# Mutating a nanobody against a hemerythrin family protein

The target is a hemerythrin family protein from Comamonadaceae, or possibly one domain of it. The binding site lies on its helices, where hydrophobic L26, L29, L41 and M44 sit among polar and charged residues such as H22, K25, E38 and Q45, numbered along the sequence below.

Target sequence: MNIEWKDSYLVGDGRIDSQHRHLFKLADLVVNAPDQNEFRLAAMQLYGYMRTHFADEEILMRTSNYPAYHEHQQLHNELLTRFNAISHSFAQGVWNKDEILAFMTTWLLEHIGQEDAKIAAYIRQQSP

Starting nanobody: QVQLQESGGGLVQAGGSLRLSCAKSGRTFDIDVAGWFRQAPGKEREFVAAIGEDTGITNYADSVKGRFTILRDKGMNTAYLQMNSLEPEDTAVYYCAAYLYDEEEDEYKMFWGQGTQVTVSS

Co-folded model of the target and the binder:
Amino acid sequence: MNIEWKDSYLVGDGRIDSQHRHLFKLADLVVNAPDQNEFRLAAMQLYGYMRTHFADEEILMRTSNYPAYHEHQQLHNELLTRFNAISHSFAQGVWNKDEILAFMTTWLLEHIGQEDAKIAAYIRQQSP
Amino acid sequence: QVQLQESGGGLVQAGGSLRLSCAKSGRTFDIDVAGWFRQAPGKEREFVAAIGEDTGITNYADSVKGRFTILRDKGMNTAYLQMNSLEPEDTAVYYCAAYLYDEEEDEYKMFWGQGTQVTVSS
Repeated sequence: MNIEWKDSYLVGDGRIDSQHRHLFKLADLVVNAPDQNEFRLAAMQLYGYMRTHFADEEILMRTSNYPAYHEHQQLHNELLTRFNAISHSFAQGVWNKDEILAFMTTWLLEHIGQEDAKIAAYIRQQSP
Repeated sequence: QVQLQESGGGLVQAGGSLRLSCAKSGRTFDIDVAGWFRQAPGKEREFVAAIGEDTGITNYADSVKGRFTILRDKGMNTAYLQMNSLEPEDTAVYYCAAYLYDEEEDEYKMFWGQGTQVTVSS
């Protein structure tokens, strides 16, 4: 199963959109890792990139006065907590590739496609 | 060409300390994670520690937790593995590894160093 980028995910900020594309590449890397050692590094890289991306997105929300900033930030914290728990179990030798795939497909991609799209819609409404 | 260069290995008495370095050289790619692995004679390569380049977040194997510390020097493009309270079971070839983004192929690739020997004598 491949995780595919869709142009409908574009939010209209060059930095955030580039980061979203990299998140899809890293998710695909995690899903297709050939062994446990490469999976561990790929998962850590995805987690670190998620943290950086969410921080940059939170700056965008603050600077645009996005009304649902705190609710969106809470979603970021929940996603990071869940992925970190999965990565931690993995480091302990509990390998479940299907669980990682379900997380990537359902929660991360829905966040980008649905919740981040609300940010884009708000920013467009603020520009004449 | 990108190269990962380990250094700092050697012979040390049990209870001693060593500090390994992993330096990146060559064509620059974005790096988010650097990691250390080790392989003892007759065993499979195992994870030791990793650090996020931007975040500083670390992860350790249970067998080294509390004894080893992974550190990053952002200004030097170098990751370090400080190994304290070394035991004979820590004897292995230590490898550093990283994922690097290749802009030309638009994908991440895994790179490994050549390895550095650590020998802990009783």

The 122-residue nanobody is numbered sequentially, not by an antibody scheme. CDR1, CDR2 and CDR3 are its variable loops. A script chooses the mutations, and each variant is built on and compared with the best design so far. All structures and binding effects here are computed, not measured.

## I51K/N59G/A97Q

Problem: Is I51K/N59G/A97Q worth synthesizing for tighter binding?

Solution: No, it is predicted to bind worse. Originally, N59 in CDR2 rests against target M44, while I51 grazes M44 and A97 in CDR3 grazes target L41. The variant has no reliable docked position. Removing a packing side chain and adding polar bulk near hydrophobic residues could both hurt, but these effects cannot be separated.

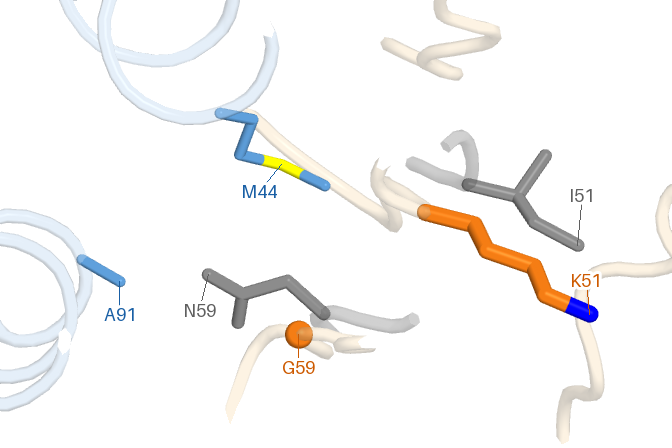
N59G and I51K near target M44 and A91, with old side chains gray, new ones orange and target residues blue. Only one of the repeated predictions is pictured each time, with dashes for its possible hydrogen bonds; some don't hold up in repeat predictions, and the text doesn't count them.

## D32Q

Problem: Does D32Q improve binding?

Solution: No, the prediction is a regression. D32 in CDR1 lies against target Q45. Glutamine is longer and uncharged, and could in principle hydrogen bond with Q45, but the modelled complex is too uncertain to show that or explain the decline.

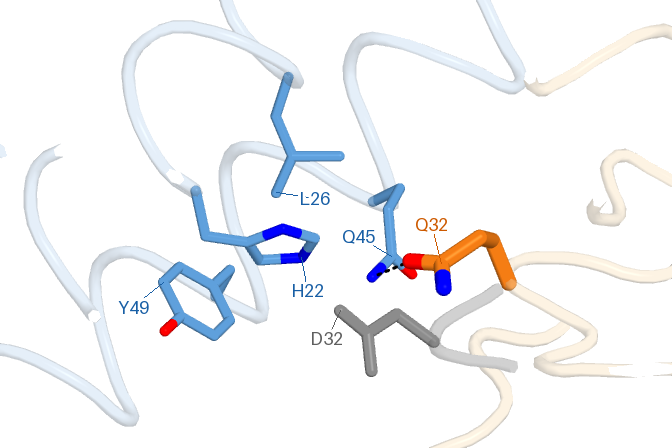
D32Q with target H22, L26, Q45 and Y49.

## A98M

Problem: Does binding drop with A98M?

Solution: No, predicted binding holds roughly steady. Neither alanine nor methionine at this CDR3 position makes lasting contact with the target, so the extra hydrophobic surface presumably goes unused. The mutation is not kept.

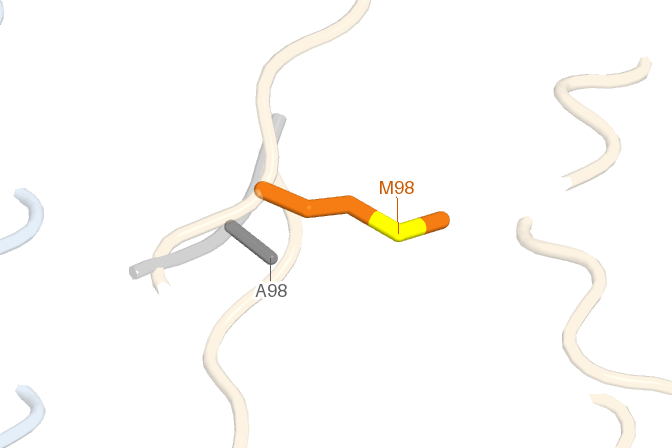
A98M, with no target residue close enough to draw.

## Y99F

Problem: Is Y99F favourable or unfavourable for binding?

Solution: Unfavourable, as modelled. Y99 in CDR3 sits against target L29, E38, L41 and A42. Phenylalanine removes only the hydroxyl, yet the placement becomes uncertain. Tyrosine shows no hydrogen bond to the target here, so the contacts offer no clear explanation.

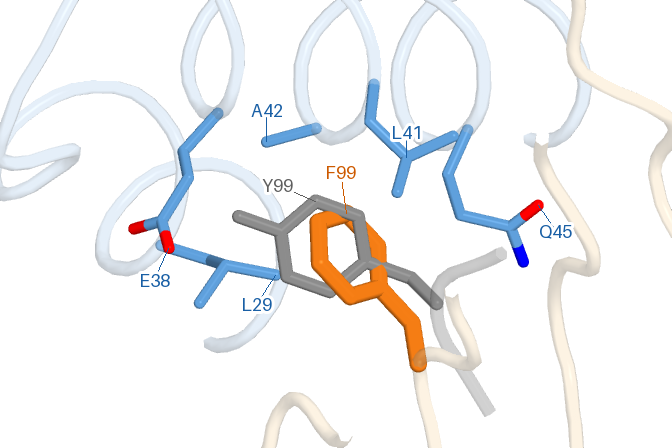
Y99F with target L29, E38, L41, A42 and Q45.

## A97D

Problem: Would A97D be worth making for a tighter binder?

Solution: No, weaker binding is expected. A97 only brushes target L41, and the aspartate variant cannot be docked with confidence. Leucine offers a carboxylate no partner, and there may be little room for anything beyond a methyl group.

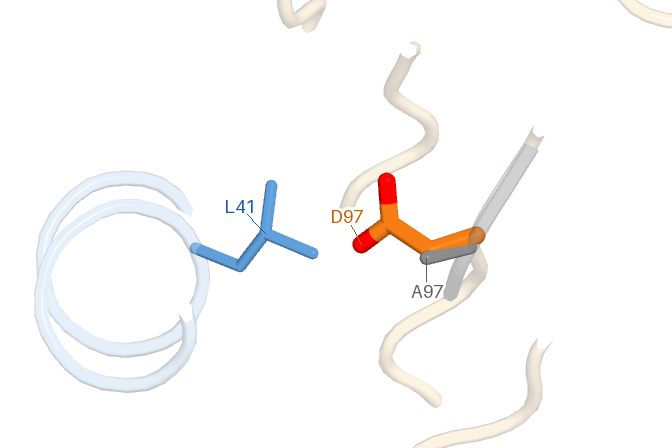
A97D beside target L41.

## Y99W

Problem: Is Y99W an improvement?

Solution: No, it is a computed step backward. Tyrosine's packing against target L29, E38, L41 and A42 gives way to an unresolved binding mode. Tryptophan's double ring may be too bulky here, although size cannot account for Y99F.

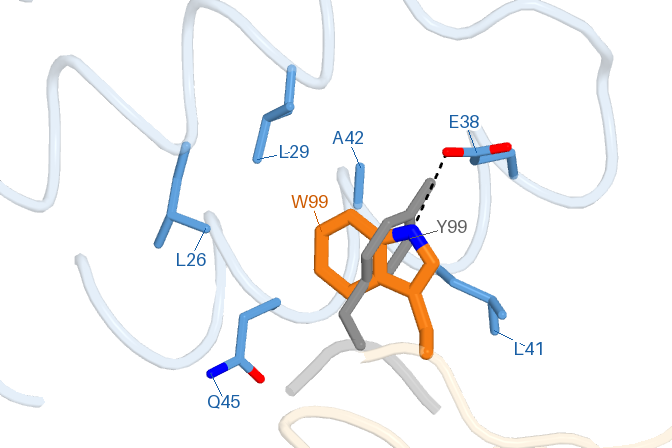
Y99W with target L26, L29, E38, L41, A42 and Q45.

## Y101I

Problem: Does Y101I lower binding?

Solution: Yes, predicted binding drops. Y101 in CDR3 leans on target H22 and K25, and no dependable complex emerges with isoleucine. A flat ring plausibly suits histidine and the long lysine chain better than a short, branched side chain does.

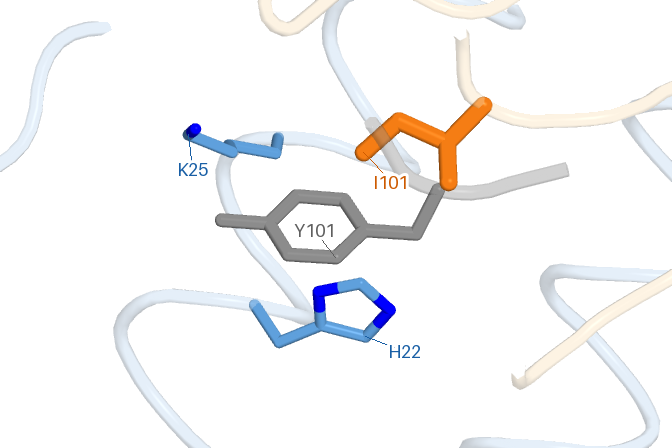
Y101I with target H22 and K25.

## Y108V

Problem: Does Y108V help or hurt binding?

Solution: It is predicted to hurt. Y108 in CDR3 hydrogen bonds to target H22 and nestles against L26, L29 and Q45. With valine, the docking is unreliable. Valine has neither the hydroxyl nor the ring's reach, which probably costs both polar and hydrophobic contact.

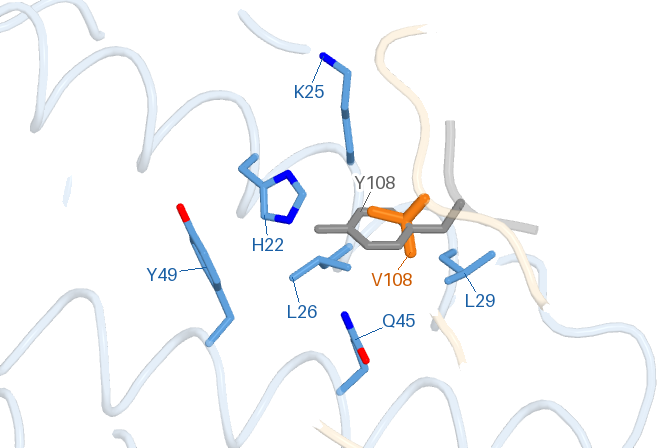
Y108V with target H22, K25, L26, L29, Q45 and Y49.

## G35Y

Problem: Is G35Y worth synthesizing?

Solution: No, it is expected to bind less well. G35 in CDR1 just reaches target L41, and the tyrosine variant finds no convincing fit. Glycine has no side chain, so a ring may intrude on the space that L41 occupies.

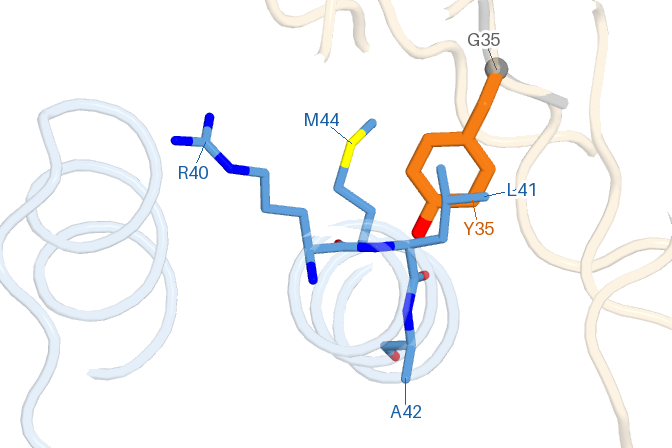
G35Y with target R40, L41, A42 and M44.

## A97W

Problem: Does A97W make a better binder?

Solution: No, the prediction worsens. Alanine's light contact with target L41 is replaced by an uncertain interface. Since both charged aspartate and hydrophobic tryptophan do worse, limited space is a reasonable inference.

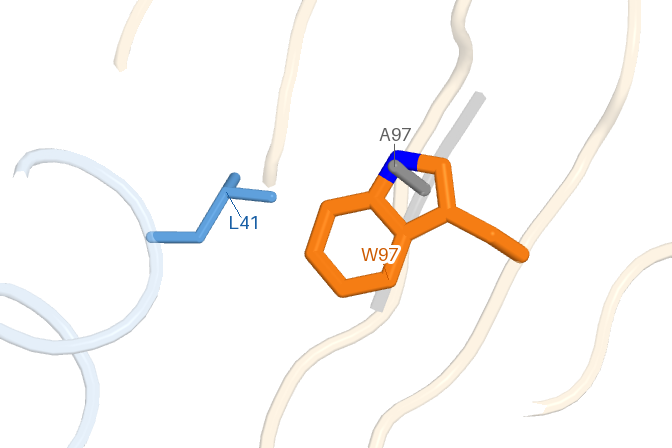
A97W beside target L41.

## V33F

Problem: Does binding fall with V33F?

Solution: Yes, it falls in the prediction. V33 in CDR1 tucks against target L41, M44 and Q45, while the phenylalanine variant has no trustworthy placement. Both residues are hydrophobic, which suggests that valine's compact shape matters.

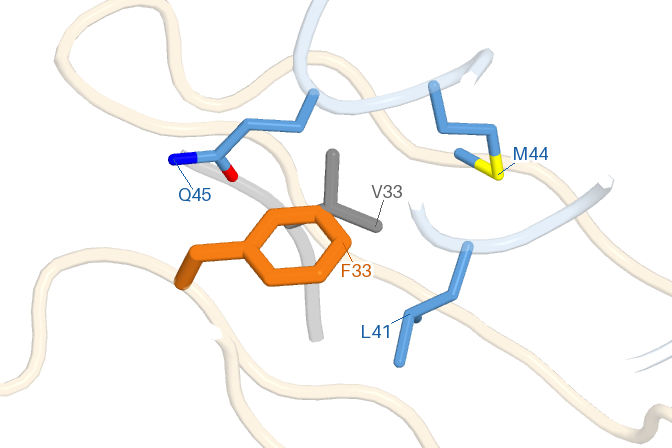
V33F with target L41, M44 and Q45.

## I51F/Y101D/Y108R

Problem: Is I51F/Y101D/Y108R favourable or unfavourable?

Solution: The computed effect is unfavourable, and the complex is poorly defined. Beforehand, I51 skims target M44, Y101 meets H22 and K25, and Y108 spans H22, L26, L29 and Q45. Trading both tyrosines for charged residues probably sacrifices packing, though no single mutation can be blamed.

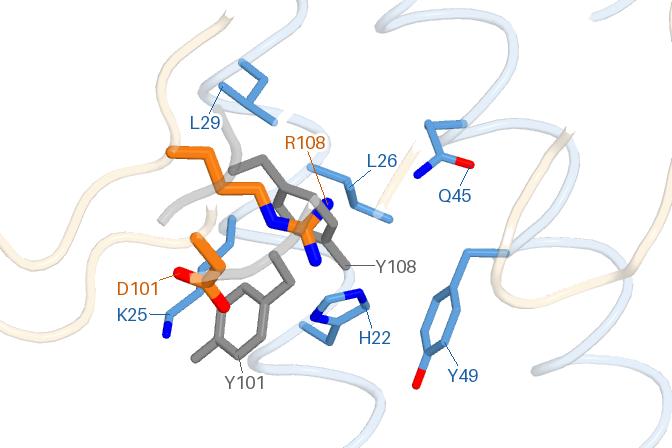
Y108R and Y101D with target H22, K25, L26, L29, Q45 and Y49.

## G35Q

Problem: If the goal is tighter binding, is G35Q worth making?

Solution: No, binding is predicted to weaken. Glycine's slight contact with target L41 again gives way to doubtful docking. Flexible glutamine shares tyrosine's outcome, suggesting that this position has little room for a side chain.

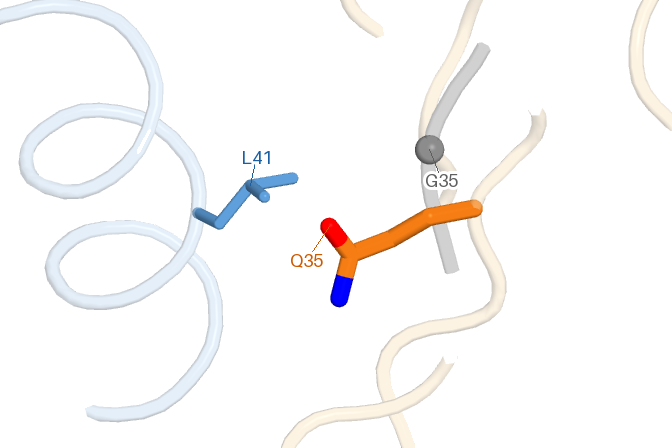
G35Q beside target L41.

## E107D

Problem: Does E107D represent an improvement?

Solution: Yes, a predicted improvement, and it becomes the best design so far. Neither residue at this CDR3 position keeps contact with the target, so the contacts do not explain the gain. The shorter acid might influence the loop carrying binder D106, which forms a salt bridge with target K25, but that is conjecture.

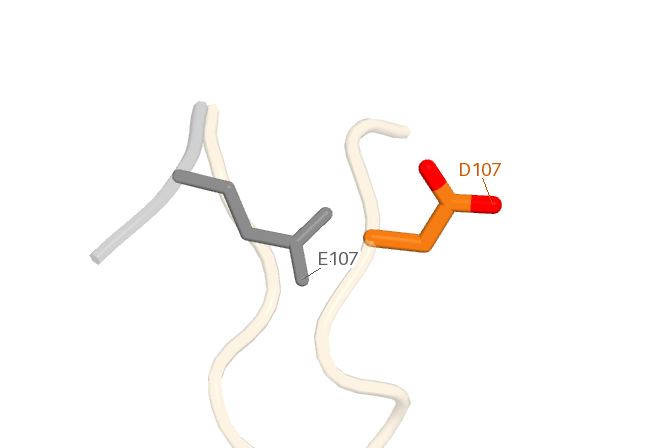
E107D, with no target residue close enough to draw.

## D32Q/T55I/M110I

Problem: Does binding drop with D32Q/T55I/M110I?

Solution: No, predicted binding climbs, and all three mutations join E107D in the best design so far. Q32 lies against target Q45, as aspartate did. In CDR2, T55 touches target G48, whereas I55 has no lasting contact. In CDR3, M110 reaches target N37, E38 and L41, while the shorter I110 keeps only E38.

Elsewhere, binder Y99 loses contact with E38, and framework W112 gains a hydrogen bond to it. That bond may contribute, but no one mutation can take the credit. D32Q alone was predicted to hurt the starting design, so its surroundings may matter, or the other mutations may outweigh it.

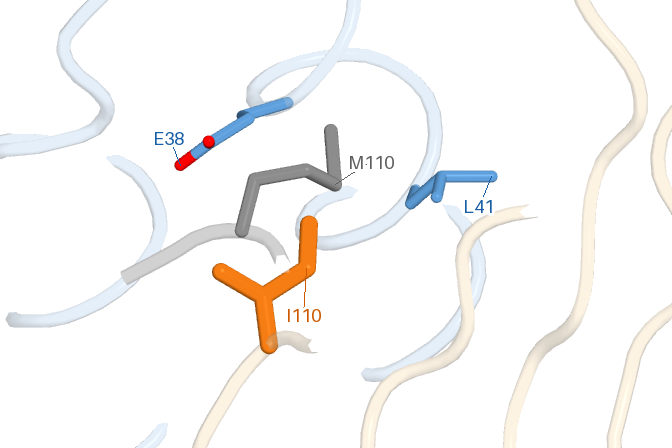
M110I with target E38 and L41.

## V33K

Problem: Is V33K favourable or unfavourable for binding?

Solution: Strongly unfavourable, by prediction. V33 packs against target L41, M44 and Q45 and makes a backbone hydrogen bond to Q45. Lysine retains only the Q45 packing. Binder Q32, D106 and Y108 also lose packing against target Q45, K25 and H22, respectively.

New backbone hydrogen bonds from framework R45 and F47 to target N37, and a contact between binder I57 and target M44, do not compensate. As with phenylalanine, a larger residue seems to fit valine's spot poorly, and lysine also brings charge to a hydrophobic patch.

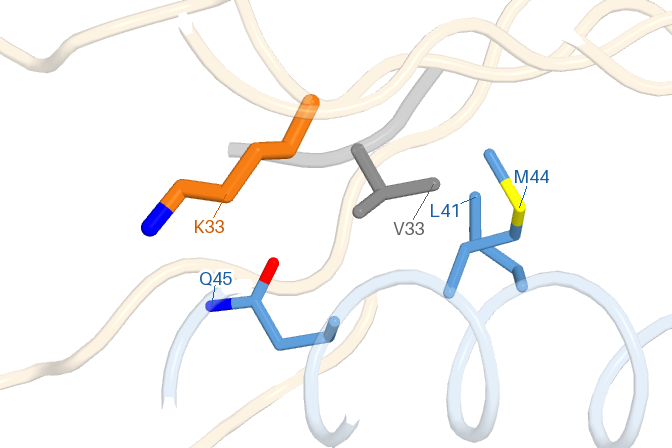
V33K with target L41, M44 and Q45.

## Y99V

Problem: Is Y99V worth synthesizing for tighter binding?

Solution: Yes, it is predicted to bind better and becomes the best design so far. Y99 covers target L29, L41 and A42, while valine meets L41 and Q45. Binder I110 now reaches L29 and L41, and I57 trades target Y47 for M44. Binder Y108 gives up L29 and Q45.

A smaller hydrophobic residue may let its neighbours settle against the helices, which the bulky phenylalanine and tryptophan would not allow. Those were tried on the starting design, however, so the comparison is imperfect.

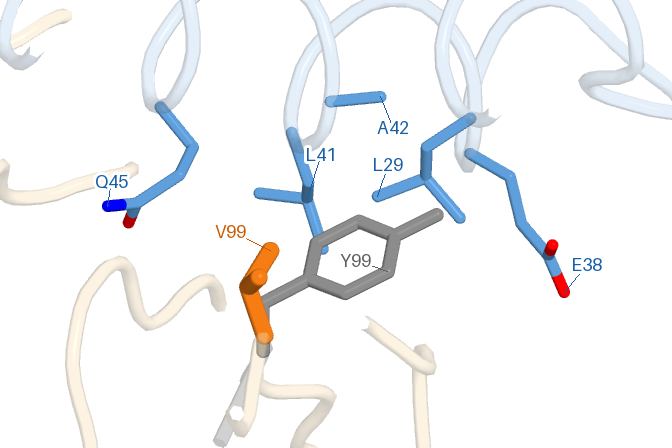
Y99V with target L29, E38, L41, A42 and Q45.

## I31L

Problem: Does I31L improve binding?

Solution: No, predicted binding is about the same. Neither isomer at this CDR1 position makes a persistent target contact, so reshaping the side chain probably matters little. I31 stays.

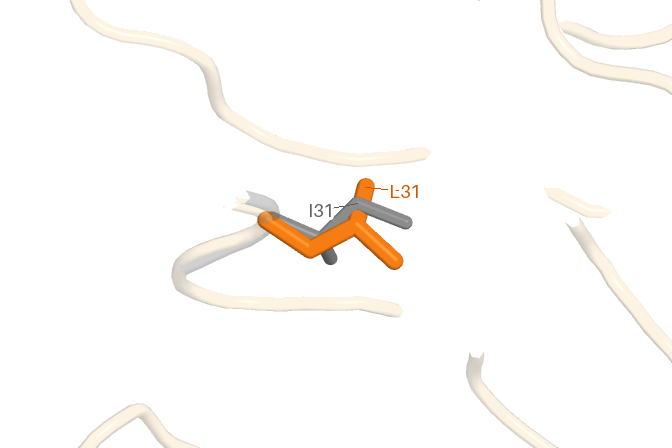
I31L, with no target residue close enough to draw.

## The final design

The best design overall carries D32Q/T55I/Y99V/E107D/M110I. It is predicted to bind far better than the start, with a confidently modelled interface.

Final sequence: QVQLQESGGGLVQAGGSLRLSCAKSGRTFDIQVAGWFRQAPGKEREFVAAIGEDIGITNYADSVKGRFTILRDKGMNTAYLQMNSLEPEDTAVYYCAAVLYDEEEDDYKIFWGQGTQVTVSS

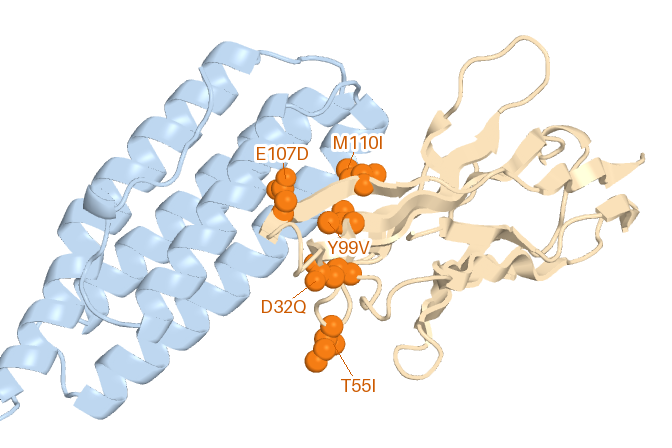
The final complex, with the target pale blue, the binder pale orange and side chains that differ from the start as orange spheres.

## What this target wants from a binder

The predictions favour compact hydrophobic residues around target L41 and M44. Binder V33 covers both, V99 and I110 meet L41, and A50 and I57 meet M44. Framework F37 and F47 extend the surface over target N37, L41 and R40.

Near target H22, they favour keeping both binder tyrosines. Y101 packs against H22, while Y108 hydrogen bonds to it and contacts K25 and L26. The final model also pairs binder D106 with target K25, W112 with E38, and Q32 with Q45, although the worth of these polar bonds is never isolated. Aspartate is preferred to glutamate at binder position 107, for reasons the contacts do not reveal.

The predictions argue against enlarging binder G35 or A97, putting bulk or charge at V33, using phenylalanine or tryptophan at position 99, and replacing Y101 or Y108 with branched aliphatic residues. Around L41, they favour a close fit over a bigger side chain.